The starting design is a 119-residue nanobody (VHH) modelled against a bacterial toxin, or possibly one domain of it. All structures and outcomes are computed predictions, with nothing measured in a lab.

Target: MYLAIKFSKSAFKHGITEADIRMAFDNVLYDERLDDSDGEEYINARFLLIGFDRNANLLEILYNIIDENTIKVFHAMKCRNIYLPRIKYKEN

Starting design: EVQLVESGGGLVQPGGSLRLSCAASGFIFISYFMSWVRQAPGKGLEWVSYIGPFSGTINYADSVKGRFTISRDNSKNTLYLQMNSLRAEDTASYYCARSDNSDSPFDVWGQGTLVTVSS

Predicted structure:
């Protein structure tokens, strides 16, 4: 069963290509759920993924879960320094 | 029906290896962090490891680092724990559990699989 990745128009706003986003999902360094789960609707929960593109650059990617094997990416850009502490902390 | 079912436990000698599996059903597996938690006979629960939805975020208890490896296969809705270099103190019932995030409460648990490490 294969993961289907769909893209909103906003996913490409920072010039990251579909191919590099797909590569990041094959080379994941860090992932987490961003939204507070207490009493909130989960249907549009935002998830963060940090992974490597085809040139070994770190990408930050935001996505929603659509169904059991489908996600929709709505944000991708080169990883901002604000996320680096999360990666270093988890590597400990 | 939301369900987690562990398997792969058994009797093994010190220094041996086992691979535990946890089959998930009834929910969207890629929406959740998954954890292994263990309970030694007569003791409290001890968290062992967690893994993020796409295997990016992984962490281990200090007592198992370098010996245990958590993994997941999202195409099979299955969580794994590879246990190497087993010691007597690893004897426990091993449970898989799901949570919304790495620091969130566990809301679904399996029934556990017993691992006994004995000479």
């Amino acid at each position: 069963m294969y993961l289907a990745i769909k893209f909103s128009k906003s996913a490409f706003k920072h010039g990251i290509t579909e191919a590099d986003i797909r590569m990041a999902f094959d080379n994941v360094l860090y992932d987490e759920r961003l939204d507070d789960s207490d009493g909130e609707e989960y249907i549009n929960a935002r998830f963060l993924l940090i992974g490597f593109d085809r040139n070994a650059n770190l990408l930050e990617i935001l996505y929603n879960i659509i169904d059991e094997n489908t996600i929709k990416v709505f944000h991708a850009m080169k990883c901002r320094n604000i996320y680096l502490p999360r990666i270093k902390y988890k590597e400990n | 029906e939301v369900q987690l079912v562990e398997s792969g436990g058994g009797l093994v000698q010190p220094g041996g290896s086992l691979r535990l599996s946890c089959a998930a059903s009834g929910f969207i597996f890629i929406s959740y962090f998954m954890s292994w938690v263990r309970q030694a006979p007569g003791k409290g629960l001890e968290w062992v490891s967690y893994i993020g939805p796409f295997s990016g975020t992984i962490n281990y208890a200090d007592s198992v680092k370098g010996r245990f490896t958590i993994s997941r296969d999202n195409s099979k809705n299955t969580l794994y724990l590879q246990m190497n270099s087993l010691r007597a103190e690893d004897t426990a019932s091993y449970y898989c559990a799901r949570s919304d995030n790495s620091d969130s409460p566990f809301d679904v648990w399996g029934q556990g699989t017993l691992v006994t490490v004995s000479s």

Numbering is sequential along each chain. The binder's CDR2 lies against a target strand, where Phe54, Gly56 and Thr57 hydrogen-bond to target Asp31. Phe54 also packs against target Leu3, Leu49 and Tyr63. CDR1 rests on target Glu32, Ile65, Asp67 and Glu68, while CDR3 reaches target Arg33 and Ser37. This design is the first incumbent, the running best on which each mutant is built and against which it is judged.

## Mutant 1

I28G/G56E removes the binder side chain lying on target Asp67 and Glu68, and replaces a glycine whose backbone bonds to target Asp31. The mutant ranks far worse, with no reliable placement on the target. Lost packing or an acid beside Asp31 could be responsible.

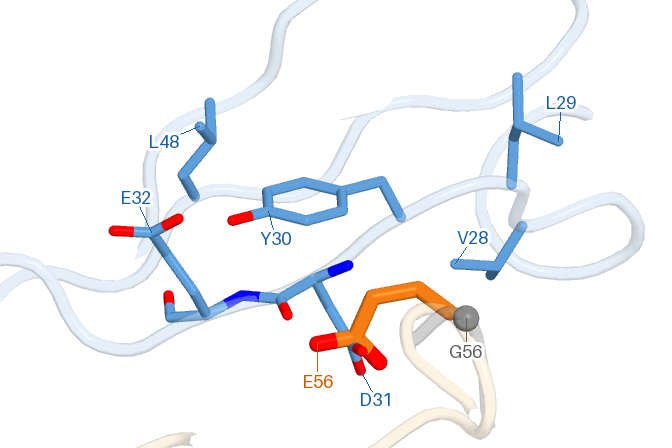
G56E, overlaid on the incumbent's pose near target Tyr30, Asp31 and Glu32, with the old side chain gray, the new orange and target residues blue. The close-ups each come from a single predicted structure, whose polar contacts are dashed; the text goes by what most predictions agree on, which may be fewer bonds.

## Mutant 2

P53F/D100L changes a proline that grazes target Asp31 and Phe47, and an aspartate that salt-bridges target Arg33 and hydrogen-bonds to Ser37. The modelled interface improves, and this becomes the incumbent.

Phe53 packs against target Asp31, Glu32, Arg33 and Phe47 and adds a backbone hydrogen bond to Asp31, which proline, lacking an amide hydrogen, cannot donate. Leu100 makes only light contact. The gains at 53 plausibly outweigh the lost salt bridge, though neither mutation is tested alone.

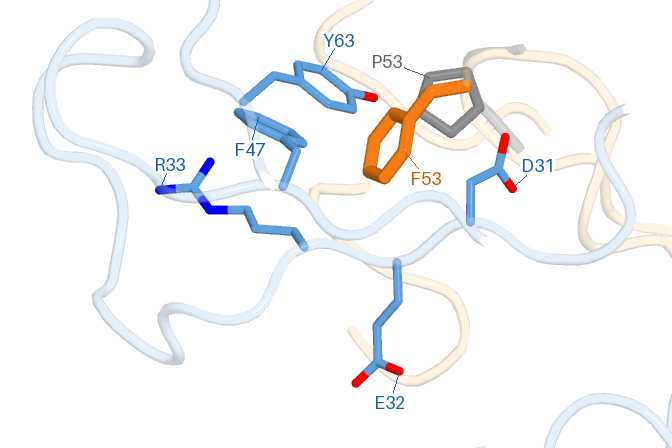
P53F beside target Asp31, Glu32, Arg33 and Phe47.

## Mutant 3

F53P/L100K restores proline in place of the ring spanning target Asp31 to Arg33 and Phe47, and replaces the leucine that brushes Arg33. It scores below the incumbent. Pro53 retains only the Phe47 contact, and Lys100 brings a positive charge close to Arg33; both probably cost something.

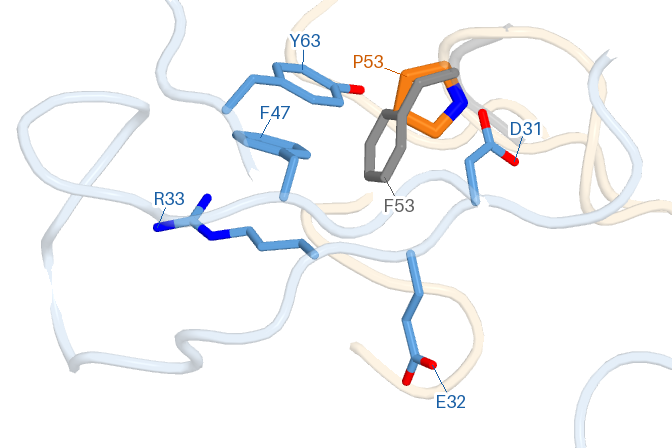
F53P near target Asp31, Arg33 and Phe47.

## Mutant 4

I28W/F53W/F54L alters Ile28, now on target Tyr42, Asp67 and Glu68; Phe53, on the Asp31 strand; and Phe54, on target Leu3, Phe25, Leu49 and Tyr63. The mutant ranks lower.

Trp53 and Leu54 keep their predecessors' contacts, whereas Trp28 leaves Tyr42 for target Ile65 and Ile66. Binder Gly56 also loses a bond to target Lys90. The bulky tryptophans may disturb the fit.

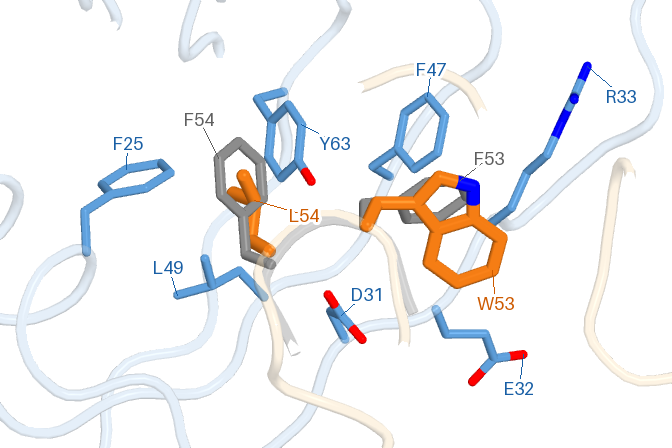
F54L and F53W among target Phe25, Asp31, Phe47, Leu49 and Tyr63.

## Mutant 5

I30T/G52F changes the isoleucine packed on target Ile65 and a glycine just within reach of target Asp31. It scores far below the incumbent and has no dependable pose. Threonine offers Ile65 less nonpolar surface, and a ring at 52 may crowd the strand.

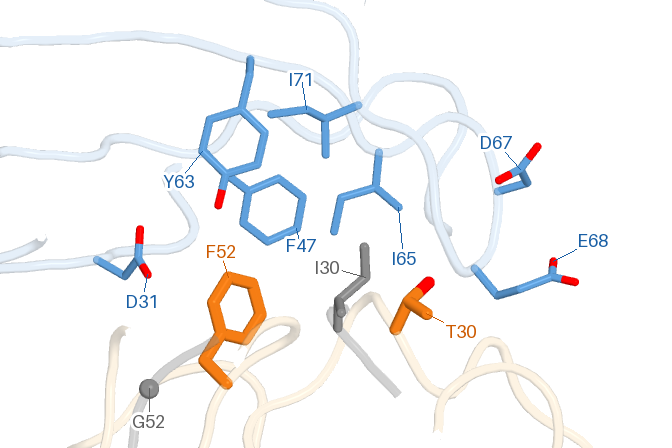
I30T and G52F near target Asp31, Phe47 and Ile65.

## Mutant 6

I30G/F53Y/S55D affects the binder's contacts with target Ile65 and Phe47, plus a serine loosely touching target Asp31 and Lys90. The modelled interface deteriorates sharply, leaving the docking uncertain. Lost packing, an added hydroxyl and a negative charge near Asp31 are all possible causes.

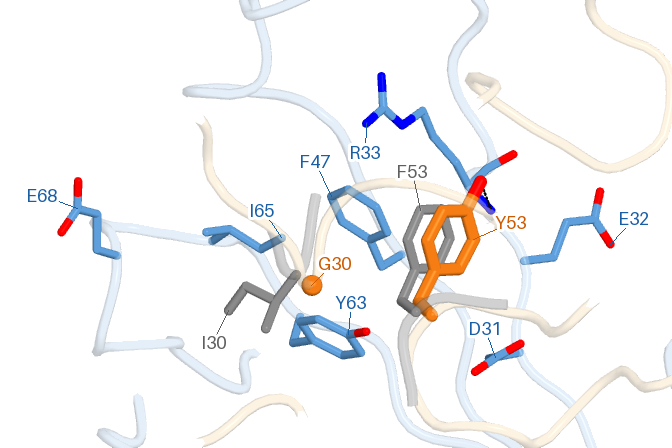
F53Y and I30G with target Asp31, Phe47 and Ile65.

## Mutant 7

I28H/S55G/L100Q replaces Ile28, on target Tyr42, Asp67 and Glu68, along with Ser55 and Leu100, which lightly touch target Asp31 and Arg33, respectively. It ranks far lower. Without a trustworthy pose, contacts cannot explain why.

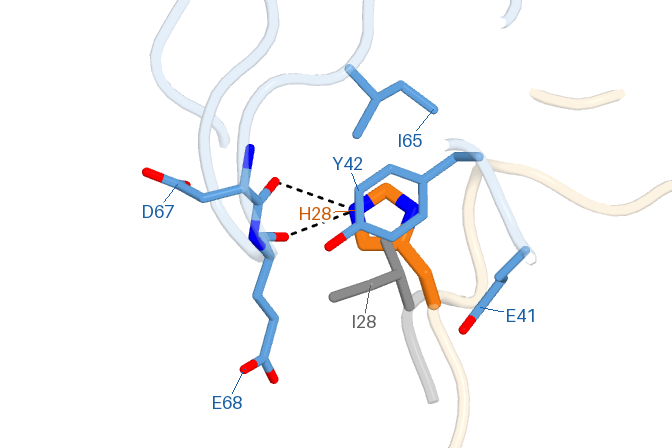
I28H beside target Tyr42, Asp67 and Glu68.

## Mutant 8

I28L/G52R/T57S changes the same Ile28, the glycine skirting target Asp31, and a threonine hydrogen-bonded to Asp31's side chain and backbone. The mutant ranks far worse and finds no convincing orientation. Two mutations are conservative, so suspicion falls on the long arginine at 52.

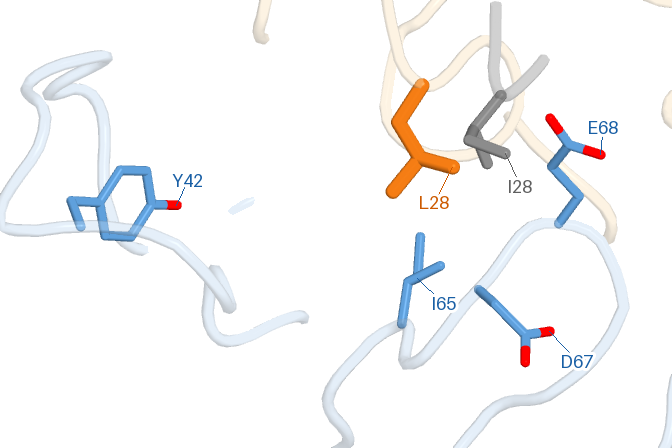
I28L near target Tyr42, Ile65, Asp67 and Glu68.

## Mutant 9

F33Y/F54N/G56D alters Phe33, marginally touching target Asp31; Phe54, in the target's hydrophobic patch around Leu3 and Tyr63; and Gly56, bonded to target Asp31 and Lys90. It scores far below the incumbent, with its position unresolved. Asparagine is probably a poor match for that patch, and the backbone at 56 may need glycine.

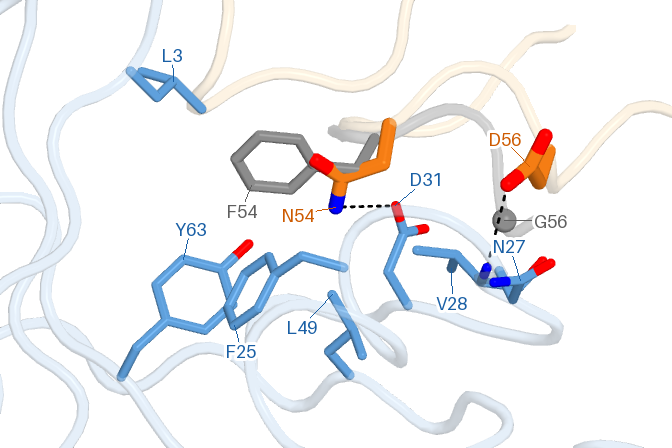
F54N and G56D near target Leu3, Phe25, Asp31 and Tyr63.

## Mutant 10

I30L/F54Y/G56Q revisits the binder residues on target Ile65, the hydrophobic patch and Asp31. The ranking falls steeply, and no reliable pose emerges. Glutamine is uncharged, so if 56 is responsible, size or backbone geometry explains the losses there better than charge alone.

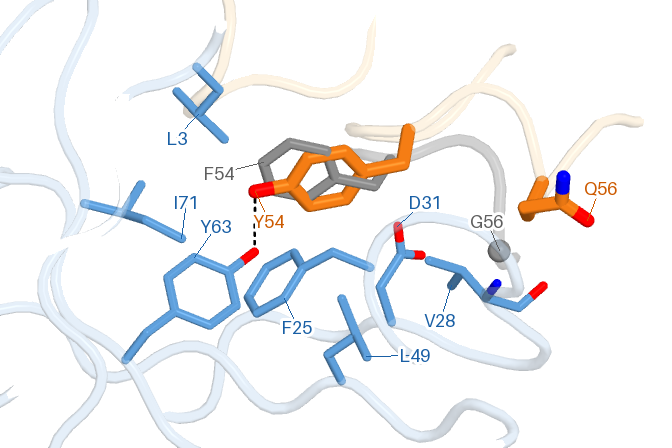
F54Y and G56Q with target Leu3, Asp31, Leu49 and Tyr63.

## Mutant 11

S55F/G56R/N101H enlarges two binder residues next to target Asp31 and Lys90, and replaces the asparagine bonded to target Arg33's backbone. It ranks far worse and cannot be placed with confidence. Even a positive charge near Asp31 does not help here, consistent with a CDR2 turn that has little spare room.

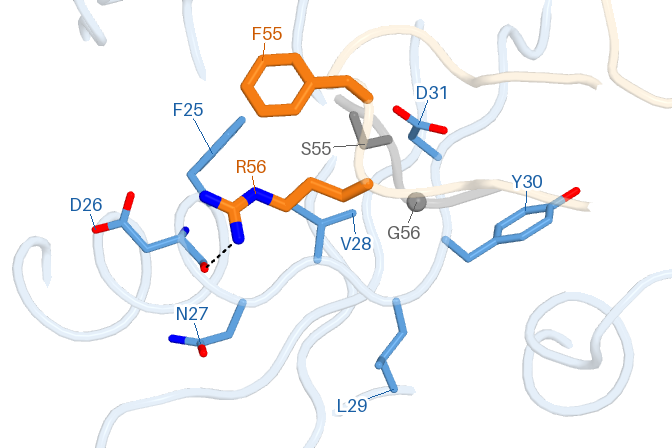
G56R and S55F along target Val28, Leu29, Tyr30 and Asp31.

## Mutant 12

S55T/L100V/N101Q changes the serine near target Asp31 and Lys90 and both CDR3 residues beside target Arg33. The modelled interface deteriorates greatly.

Val100 packs on Arg33 and Gln101 keeps the backbone bond, but binder Gly56 loses its bonds to Asp31 and Lys90, and Ile28 leaves target Asp67. A branched residue at 55 may distort the turn.

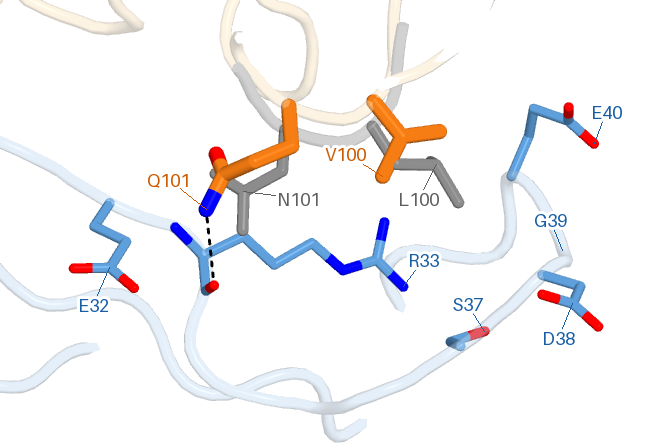
L100V and N101Q near target Arg33, Ser37 and Gly39.

## Mutant 13

S31Y/G52N enlarges a serine that grazes target Tyr42, Phe47 and Ile65, and the glycine near target Asp31. It scores far below the incumbent.

Tyr31 packs widely and hydrogen-bonds to target Arg33, while Asn52 bonds to Asp31. However, the pose shifts and binder Phe53 stops packing on Asp31. The new contacts seem to come at the expense of the existing fit.

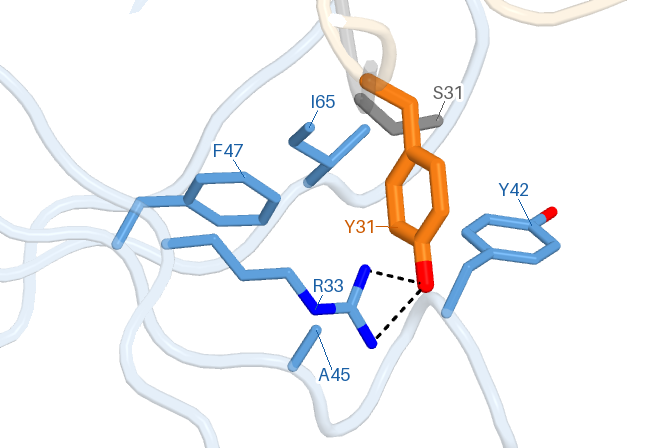
S31Y among target Arg33, Tyr42, Phe47 and Ile65.

## Mutant 14

S31A/F54L/T57S trims the serine near target Tyr42, the ring in the hydrophobic patch and the threonine bonded to target Asp31. The mutant ranks higher and is carried forward as the incumbent.

Ala31 packs on Tyr42. Leu54 gives up target Leu49 but retains Leu3, Phe25 and Tyr63. Ser57 preserves every bond to Asp31 and packs on target Tyr30, while binder Asn101 gains a bond to target Asp36. Smaller side chains may let the loops settle, though no single mutation can be credited. F54L and T57S now look less likely to have caused the losses in mutants 4 and 8.

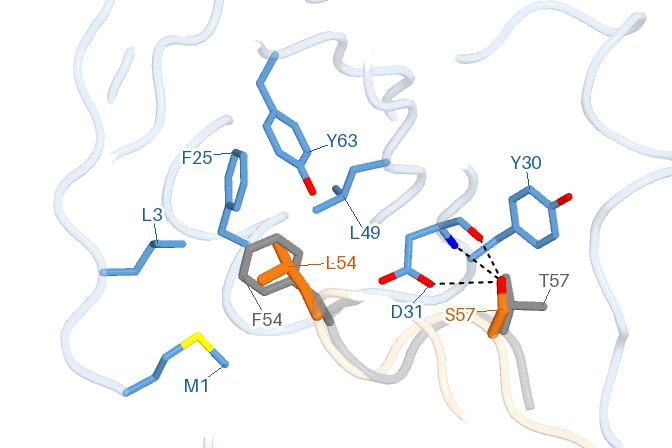
F54L and T57S with target Leu3, Phe25, Tyr30, Asp31 and Tyr63.

## Mutant 15

G52I/F53L replaces the glycine bordering target Asp31 and the ring covering target Asp31 to Arg33 and Phe47. It ranks far lower.

Ile52 packs on target Tyr30 and Asp31, but binder Gly56 and Ser57 lose backbone bonds to Asp31, and Leu53 misses Arg33. A side chain at 52 probably pries the loop from the strand.

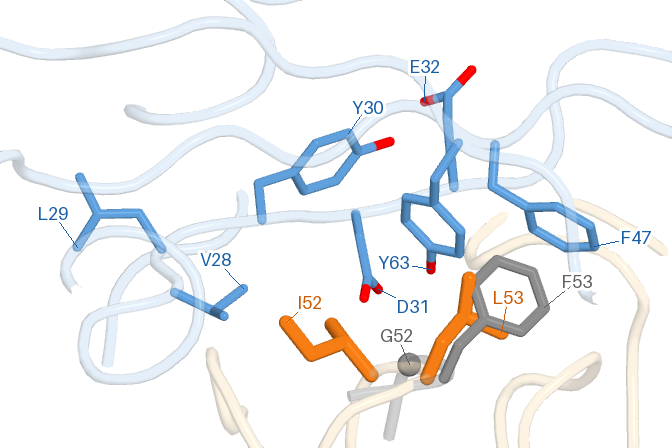
F53L and G52I near target Tyr30, Asp31, Glu32 and Phe47.

## Mutant 16

S57K/N101D changes the serine bonded to target Asp31 and the asparagine bonded to target Arg33 and Asp36. The modelled interface deteriorates.

Lys57 keeps the Tyr30 packing and backbone bond but loses the other bonds to Asp31, likely for want of a short hydroxyl side chain. Asp101 holds no stable contact, perhaps repelled by Asp36.

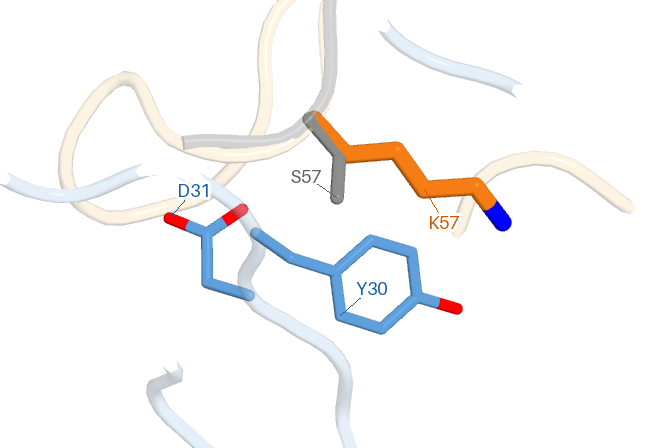
S57K beside target Tyr30 and Asp31.

## Mutant 17

F53I/S57N replaces the ring on target Asp31 to Arg33 and Phe47, and the serine bonded to Asp31. It scores far below the incumbent.

Ile53 keeps its backbone bond but packs only on Phe47. Asn57 loses one bond to Asp31, as does binder Gly56. Reduced coverage of the strand and a thinner hydrogen-bond network are the likely costs.

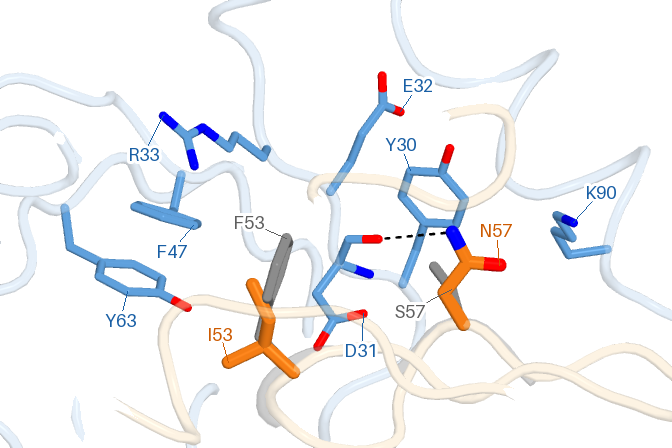
F53I and S57N near target Tyr30, Asp31, Arg33 and Phe47.

## What the predictions favor

The best design is mutant 14, carrying S31A/P53F/F54L/T57S/D100L. It ranks far better than the start, although its predicted interface is only moderately confident.

Final design: EVQLVESGGGLVQPGGSLRLSCAASGFIFIAYFMSWVRQAPGKGLEWVSYIGFLSGSINYADSVKGRFTISRDNSKNTLYLQMNSLRAEDTASYYCARSLNSDSPFDVWGQGTLVTVSS

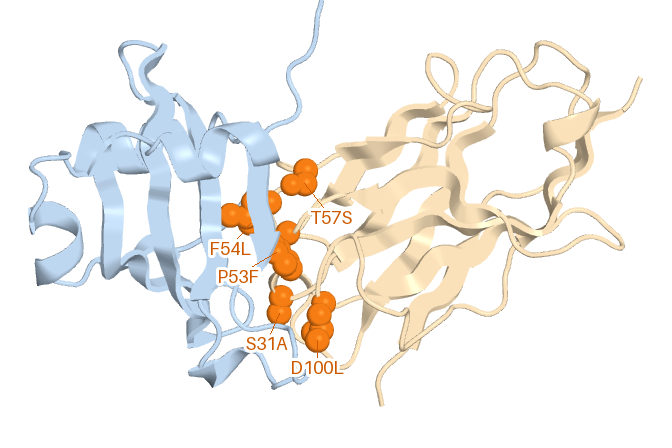
The whole final complex, with the target pale blue, the binder pale orange and side chains that differ from the start as orange spheres.

Because every mutant combines mutations, preferences at single positions are inferences. The predictions favor a CDR2 held close to target Asp31 by backbone hydrogen bonds from binder positions 53, 54, 56 and 57. They favor phenylalanine at 53, reaching target Arg33 and Phe47; leucine or phenylalanine at 54 for the hydrophobic patch; and serine or threonine at 57. Gly52, Ser55 and Gly56 are best kept, since every mutant changing one ranks far worse.

Around this core, the target appears to suit isoleucines at binder 28 and 30 against its Tyr42 and Ile65, a small residue at 31, and asparagine at 101 for its Arg33 and Asp36. Leucine at 100 is accommodated without the original salt bridge. The predictions disfavor bulk in the CDR2 turn, added charges that match nearby target Asp31, Arg33 or Asp36, and new contacts that displace the bonds to Asp31.